Mutating a nanobody against a Desulfovibrionaceae protein

The target was a Desulfovibrionaceae protein identified only as NA: MEISGQLEIGYQDDQGCFHKTFTMRLATLEDIEKAIEAAGIGASTARIRRYEWARTLTQLGSFKDEAITPEMLATLASTEFGILEDAQETLRGKLKAVSNASKNTEC

Starting nanobody, numbered sequentially rather than by an antibody scheme: EVQLVESGGGLVQPGGSLTLSCAASGFISDILIEAWYRQAPGKKRELVAYIKLSGGTKYMKSVKGRFTISRDNAKNSVYLQMNSLRAEDTAVYYCAAFNYRKRKWYWGQGTLVTVSS

A model of the two together, with the target as the first chain:
């Protein structure tokens, strides 16, 4: 399950074009572990989140999957952090609701 | 909140051994990674070793083969077994734990290890 959203300012590429649309999947515990290892053990929350989103963003403008890097996300305006956090929380809520709607999913 | 308390530091001769302990309390069920850091006088804090919830471990190159990180879930404690100690291992050692719900590192107060004749 993925969620789509739009950044306020977006990522400005080397040609000066702004990329505002994004698609995000939910992080797994493995994604978080890998993000911590790449960000550095003991890194700030903001740095860890950037590395996590580089793994979980499946689309940012015309960029897809592994073309989306922590270095690209580091250039985003500070206000975009909240937009990405809100998208992630919305996605978590939708998946929780799907999980709760099935009477036979708990063993 | 997570609270971390280190113990086991002290004075030891070169070639000696020491075991550091880190006791965790509070909301420990959300801990994903636990680590040991050290800071020598005049130097930056550096990662020594870490252990993941899965049990996987990693070590800095200079301590690999001499130090062992381990976890005792029954005691909510993480250990650093330090063998074949050298003068360059002299530092304040800090325990750290990552809470995956908060996306935050928690740190202990540190314990001093001195390796000297």
């Amino acid at each position: 399950m993925e969620i789509s959203g739009q950044l306020e300012i977006g990522y400005q590429d080397d040609q000066g074009c702004f990329h505002k649309t994004f698609t995000m999947r939910l992080a797994t515990l493995e994604d978080i572990e890998k993000a911590i290892e790449a960000a550095g053990i003991g890194a700030s929350t903001a740095r860890i989140r950037r590395y996590e989103w580089a793994r979980t963003l499946t689309q940012l403008g015309s960029f897809k999957d592994e073309a989306i890097t922590p270095e690209m996300l580091a250039t985003l305006a500070s206000t975009e952090f909240g937009i990405l956090e809100d998208a992630q929380e919305t996605l978590r809520g939708k998946l929780k609701a799907v999980s709760n709607a099935s009477k036979n999913t708990e063993c | 909140e997570v609270q971390l308390v280190e113990s086991g530091g002290g004075l030891v001769q070169p070639g000696g051994s020491l075991t550091l302990s880190c006791a965790a309390s509070g909301f420990i069920s959300d801990i994903l990674i636990e680590a040991w850091y050290r800071q020598a006088p005049g130097k930056k804090r550096e990662l020594v070793a870490y252990i993941k919830l899965s049990g996987g471990t990693k070590y800095m190159k200079s301590v690999k083969g001499r130090f062992t990180i381990s976890r005792d879930n029954a005691k909510n404690s993480v250990y650093l077994q330090m063998n074949s100690l050298r003068a360059e291992d002299t530092a304040v050692y800090y325990c750290a734990a990552f809470n995956y719900r908060k996306r935050k590192w928690y740190w202990g107060q540190g314990t001093l290890v001195t390796v000297s004749s």

All structures and outcomes here were computed, not measured, with each effect judged by comparing predicted interfaces.

Variant 1. Serine in place of Lys102 in the binder's CDR3 left the modelled interaction about as strong as before. Lysine had made no steady target contact, and serine only grazed target Thr45, so there was probably little to gain or lose. The starting design stayed as the baseline.

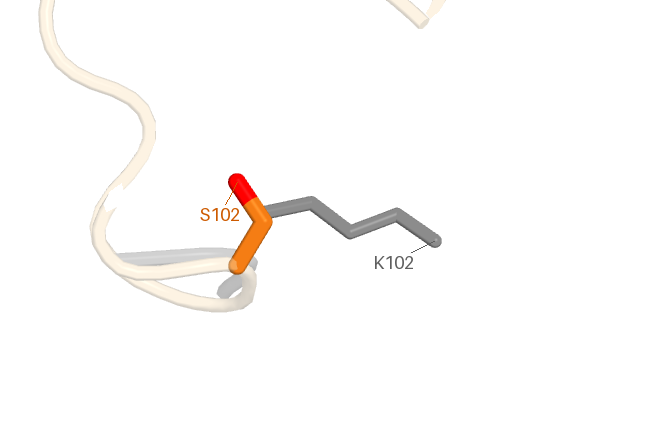
Serine in place of Lys102, with the old side chain gray and the new one orange; target residues, blue in close-ups, are too distant to appear here. Throughout, dashed lines are the polar contacts of just the one model drawn; the description keeps to bonds found in a majority of the models.

Variant 2. Glutamine in place of Leu32, valine in place of Tyr50, aspartate in place of Phe98 and asparagine in place of Arg103 made the modelled interaction far weaker. No reliable binding position emerged. The original residues had covered target Ile32, Ile36, Ile41 and Ile48, with polar bonds to target Glu37 and Glu52. Putting aspartate among isoleucines was plausibly costly, but no single mutation could be blamed.

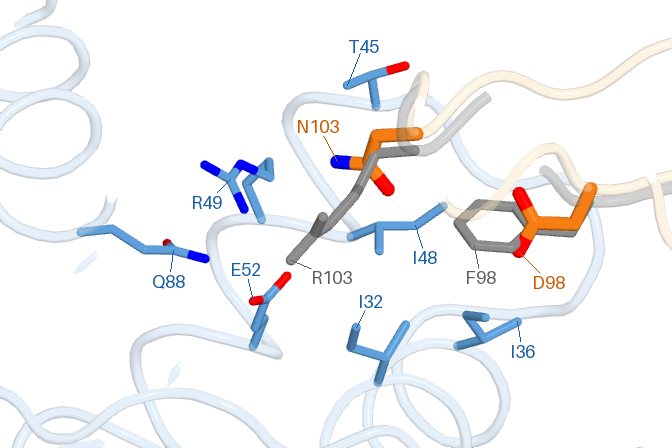
Asparagine in place of Arg103 and aspartate in place of Phe98, overlaid on the baseline pose near target Ile36, Ile48, Arg49 and Glu52.

Variant 3. With arginine in place of Tyr50 in CDR2, the nanobody was predicted to bind worse. Tyrosine had hydrogen-bonded to target Glu37 and rested against both it and target Ile41. Arginine formed a salt bridge to Glu37, but binder Lys52 switched its own bridge to target Glu33, and binder Tyr37 lost its hydrogen bond to the Ile41 backbone. The new charge pair apparently did not repay the disruption.

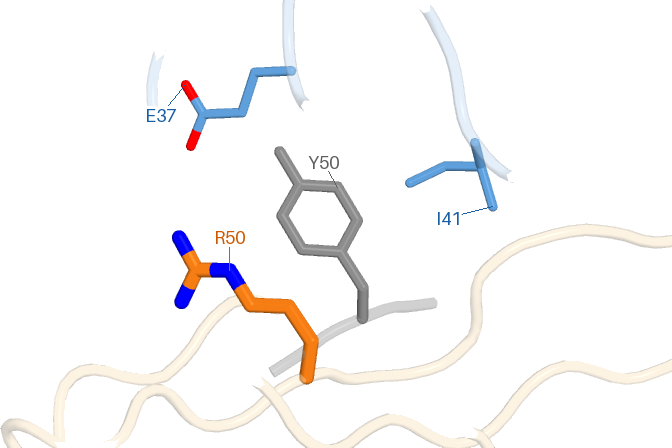
Arginine in place of Tyr50, beside target Glu37 and Ile41.

Variant 4. Histidine in place of Tyr50, aspartate in place of Tyr100 and glycine in place of Arg103 came out far behind in the prediction. The nanobody could not be placed with confidence. Tyr100 had lain against target Leu29, an unlikely partner for aspartate, and glycine could not reproduce the salt bridge from Arg103 to target Glu52. Either change, or the one at position 50, may have contributed.

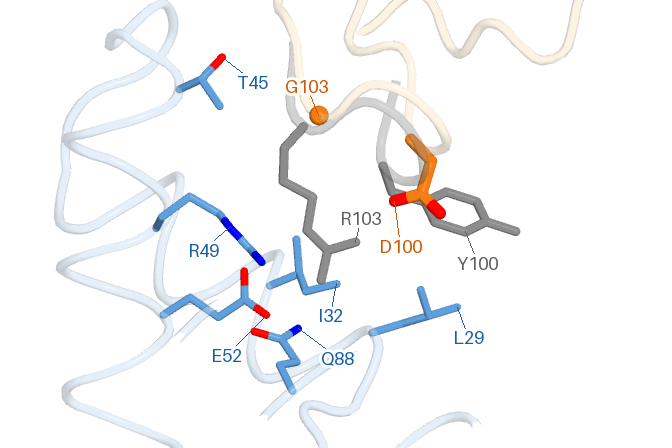
Glycine in place of Arg103 and aspartate in place of Tyr100, overlaid on the baseline pose near target Leu29, Thr45, Arg49 and Glu52.

Variant 5. Tyrosine in place of Phe98 in CDR3 improved the modelled interface, and this became the baseline. The ring still lay against target Ile36 and Ile48. Elsewhere, binder Ser54 gained hydrogen bonds to target Glu33, and binder Trp105 reached target Ile36. The added hydroxyl made no hydrogen bond to the target, so the benefit may have been indirect.

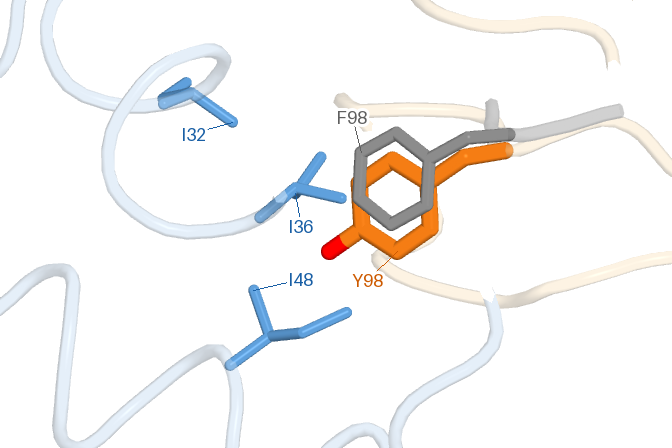
Tyrosine in place of Phe98, with target Ile32, Ile36 and Ile48.

Variant 6. Phenylalanine in place of Ile33, methionine in place of Glu34 and leucine in place of Tyr100 outperformed the baseline in silico, and all three were carried forward. In CDR1, Ile33 had touched target Ile36 and Ile41; the larger ring also covered Glu33 and Glu37 along the target helix. Leu100 kept the contacts with target Leu29 and Ile32, while position 34 had no steady partner before or after. Binder Arg103 gained bonds to target Glu85, Gln88 and the Arg49 backbone, although binder Ser54 lost its hydrogen bonds. The ring's wider coverage was a plausible contributor, but this variant did not isolate it.

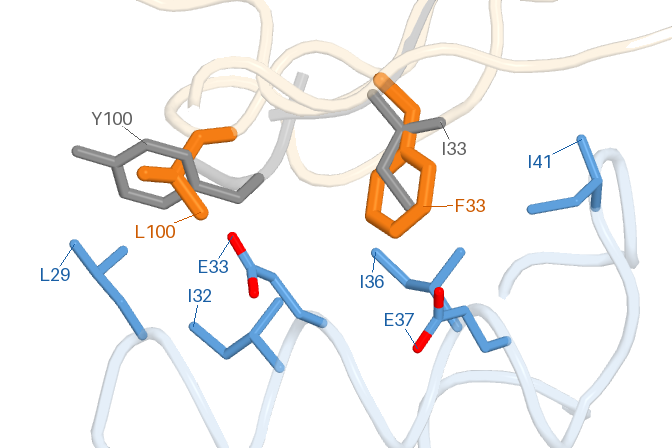
Phenylalanine in place of Ile33 and leucine in place of Tyr100, with target Leu29, Ile32, Glu33, Ile36, Glu37 and Ile41.

Variant 7. With isoleucine in place of Phe33, phenylalanine in place of Tyr98, tyrosine in place of Leu100 and phenylalanine in place of Trp105, the modelled interaction got weaker. Position 33 no longer reached target Glu33 and Glu37, and binder Arg103 lost its new bonds. Phe98 added a contact with target Ile32 and Phe105 one with target Ile48, evidently without making up the difference.

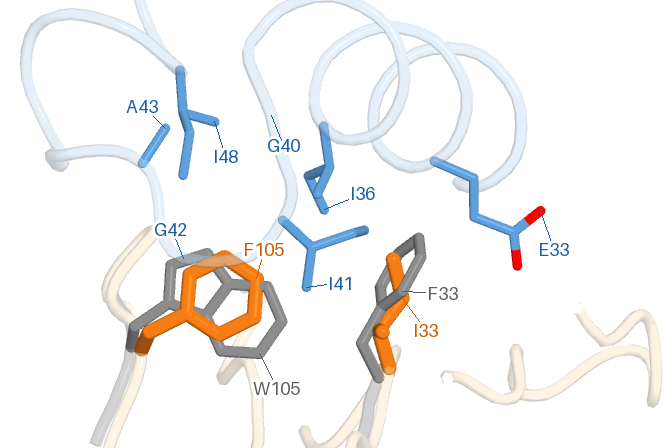
Phenylalanine in place of Trp105 and isoleucine in place of Phe33, with target Glu33, Ile36, Ile41, Gly42 and Ile48.

Variant 8. A design with tyrosine in place of Leu32, asparagine in place of Lys52 and glutamine in place of Trp105 was predicted to bind far worse. Its placement on the target was uncertain. Lys52 had formed a salt bridge with target Glu37, and Trp105 had covered target Ile36, Ile41 and Gly42. Neutral amides offer neither the charge nor the broad nonpolar face, which may explain the drop.

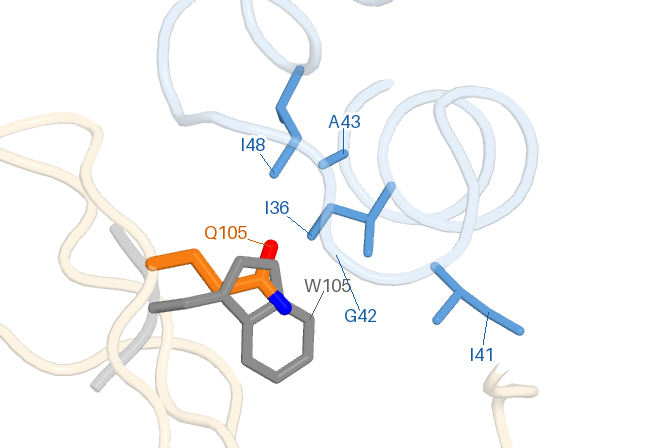
Glutamine in place of Trp105, with target Ile36, Ile41, Gly42, Ala43 and Ile48.

Variant 9. Tryptophan in place of Leu100, glutamine in place of Arg103 and leucine in place of Trp105 underperformed by a wide margin in silico. No dependable complex was obtained. Three CDR3 contact points changed together, including the arginine that had paired with target Glu52 and Glu85, so their separate costs were unknown.

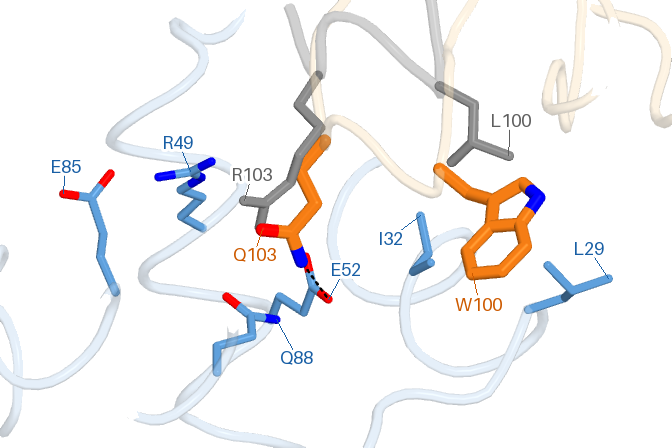
Glutamine in place of Arg103 and tryptophan in place of Leu100, with target Leu29, Ile32, Arg49, Glu52 and Glu85.

Variant 10. Tryptophan in place of Leu100, this time alone, weakened the modelled interaction. Leucine had touched target Leu29 and Ile32, whereas tryptophan kept only Leu29, suggesting that the bulky indole fitted this nonpolar patch less well. Binder Arg103 also gave up target Glu85 and Gln88, and its backbone hydrogen bond moved from target Arg49 to Thr45.

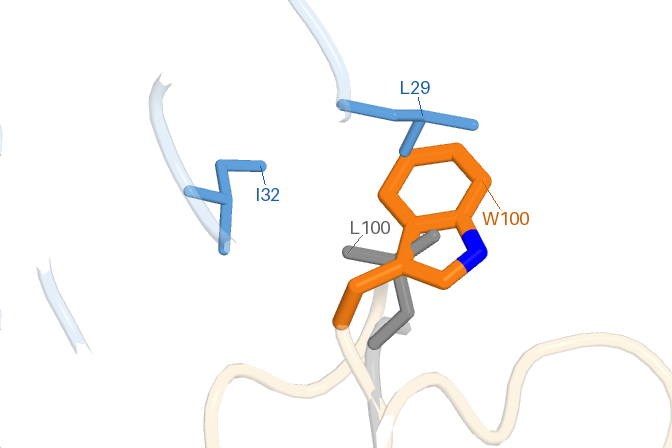
Tryptophan in place of Leu100, beside target Leu29 and Ile32.

Variant 11. Valine in place of Tyr98 came out about level in the prediction, so the baseline was kept. The smaller side chain held on to target Ile36 but lost Ile48. Binder Arg103 shifted as in variant 10 and also settled against Ile48, while binder Trp105 reached target Ala43. These neighbours may have compensated for the missing ring.

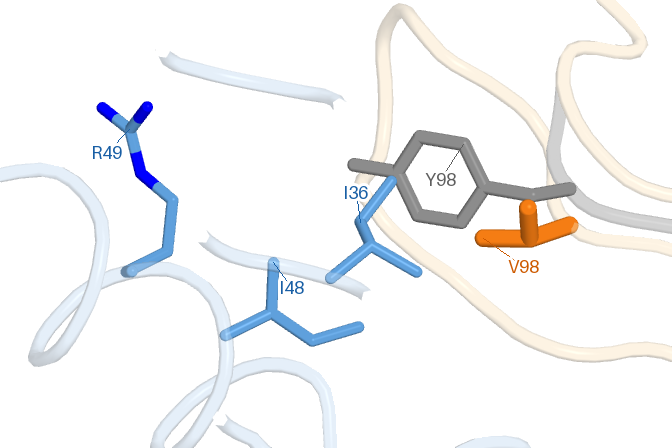
Valine in place of Tyr98, with target Ile36, Ile48 and Arg49.

Variant 12. With aspartate in place of Leu32, tryptophan in place of Tyr50, serine in place of Arg103 and arginine in place of Lys104, the modelled interface deteriorated sharply. There was no trustworthy arrangement to inspect. Leu32 had sat against target Ile32 and Glu33, an unpromising setting for a negative charge, and serine could not make the salt bridges of Arg103. Lys104 had only brushed target Thr45.

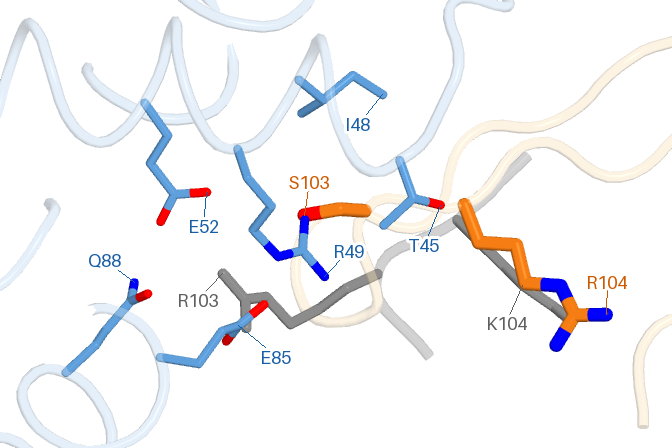
Serine in place of Arg103 and arginine in place of Lys104, overlaid on the baseline pose near target Thr45, Arg49, Glu52 and Glu85.

Variant 13. Methionine in place of Tyr50 made the modelled interaction far weaker. The hydrogen bond and packing with target Glu37 disappeared, leaving only a glancing contact with target Ile41. Together with variant 3, this suggested that a flexible chain, charged or nonpolar, was a poor substitute for a ring carrying a hydroxyl.

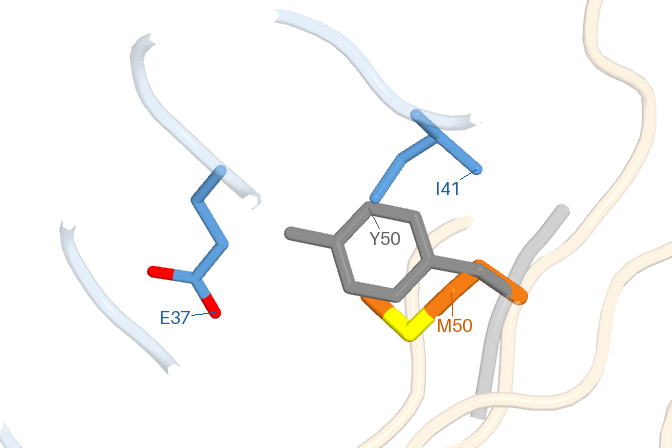
Methionine in place of Tyr50, beside target Glu37 and Ile41.

Variant 14. Methionine in place of Phe33, with glutamine in place of both Lys52 and Trp105, came out far behind in the prediction. The nanobody found no convincing position. Two rings that had covered target Ile36 and Ile41 were removed along with the charge facing target Glu37, which probably undermined packing and electrostatics together.

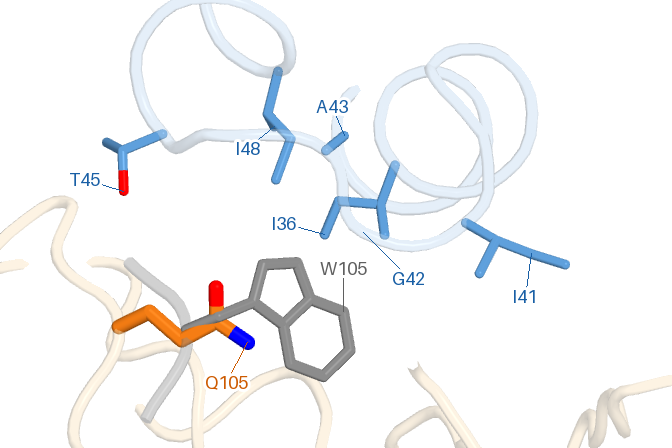
Glutamine in place of Trp105, with target Ile36, Ile41, Gly42, Ala43, Thr45 and Ile48.

Variant 15. Given arginine in place of Phe33, tyrosine in place of Arg103 and leucine in place of Trp105, the nanobody was predicted to bind much worse. Its new contacts could not be assigned reliably. Possible causes included a charge introduced beside target Ile36 and Ile41, less cover over those residues, and no positive partner for target Glu52.

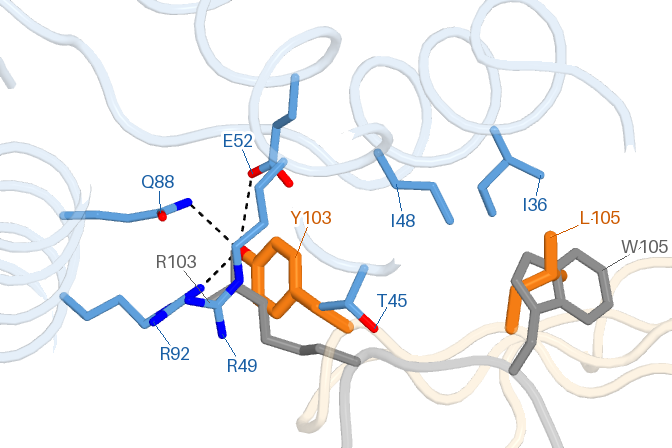
Tyrosine in place of Arg103 and leucine in place of Trp105, with target Ile36, Thr45, Ile48, Arg49 and Glu52.

Variant 16. Valine in place of Ile28, isoleucine in place of Phe33, aspartate in place of Met34 and phenylalanine in place of Tyr98 underperformed heavily in silico. Position 33 again lost target Glu33 and Glu37, and binder Arg103 shifted as in variant 10, while position 98 kept its partners. Positions 28 and 34 had no steady target contact in either form, so the contacts did not fully explain the size of the drop.

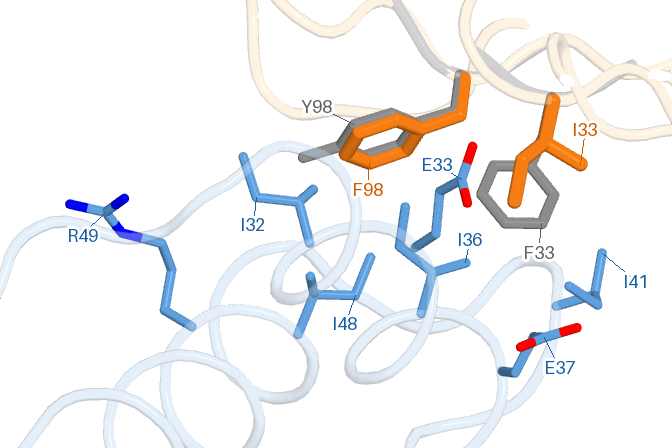
Isoleucine in place of Phe33 and phenylalanine in place of Tyr98, with target Glu33, Ile36, Glu37, Ile41 and Ile48.

Variant 17. With valine in place of Phe33, the modelled interface deteriorated. Valine reached only target Ile36, giving up Glu33, Glu37 and Ile41. Binder Ser54 regained its hydrogen bonds to target Glu33, but that was not enough. As a single mutation, this was the clearest sign that the reach of the phenylalanine ring mattered.

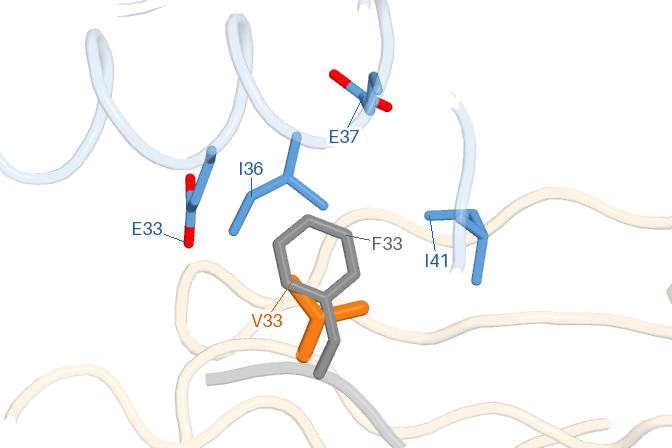
Valine in place of Phe33, with target Glu33, Ile36, Glu37 and Ile41.

Variant 18. Serine in place of Gly56, alanine in place of Thr57, valine in place of Tyr98 and leucine in place of Asn99 came out ahead in the prediction, and all four entered the baseline. As in variant 11, Val98 touched target Ile36 while binder Arg103 took up target Ile48 and Thr45 and released Glu85 and Gln88. The other three positions made no steady target contact. Since valine alone had been neutral, they may have helped through loop shape, but the contacts did not explain the gain.

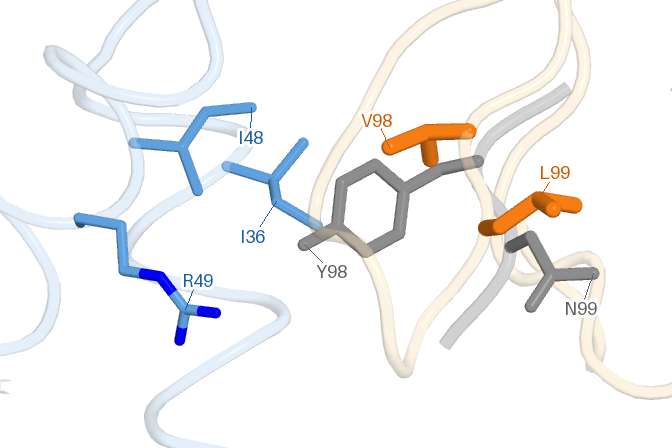
Valine in place of Tyr98 and leucine in place of Asn99, with target Ile36, Ile48 and Arg49.

Variant 19. Aspartate in place of Leu99, tyrosine in place of Leu100 and phenylalanine in place of Trp105 made the modelled interaction weaker. Tyr100 kept target Leu29 and Ile32, Phe105 exchanged target Ala43 for Ile48, and position 99 still had no steady partner. These modest contact changes did not reveal which mutation was responsible.

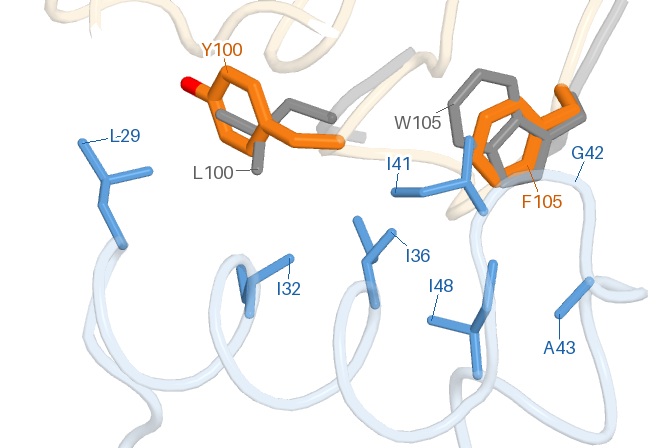
Phenylalanine in place of Trp105 and tyrosine in place of Leu100, with target Leu29, Ile32, Ile36, Ile41, Ala43 and Ile48.

The best design overall was variant 18, which was predicted to bind far better than the start. Its new residues were Phe33, Met34, Ser56, Ala57, Val98, Leu99 and Leu100.

Final sequence: EVQLVESGGGLVQPGGSLTLSCAASGFISDILFMAWYRQAPGKKRELVAYIKLSGSAKYMKSVKGRFTISRDNAKNSVYLQMNSLRAEDTAVYYCAAVLLRKRKWYWGQGTLVTVSS

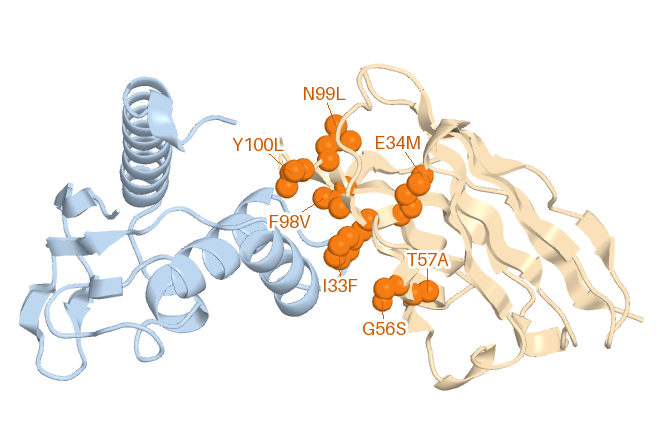
The whole final complex, with the target pale blue, the binder pale orange and the side chains that differ from the start as orange spheres.

The predictions favored a binder that surrounded target Ile36 and Ile41 with aromatic side chains. Single mutations gave the firmest support to binder Phe33, which spanned both, and Tyr50, which combined packing with a hydrogen bond to target Glu37. Binder Trp105 and the unmutated framework residues Tyr37 and Leu47 completed that cover. Leucine suited binder position 100, facing target Leu29 and Ile32, while position 98 accepted either tyrosine or valine against Ile36.

Around this patch, the favored designs kept binder Leu32 against target Glu33 and two positive charges: Lys52 for target Glu37 and Arg103 for target Glu52. These residues, like Trp105, were only replaced in combinations, so their individual importance remained an inference. The extra bonds from Arg103 to target Glu85 and Gln88 appeared dispensable. The predictions argued against shrinking binder position 33, replacing Tyr50 with a flexible chain or putting tryptophan at 100, and strongly against combinations that removed Lys52 or Arg103 while also disturbing the nonpolar contacts.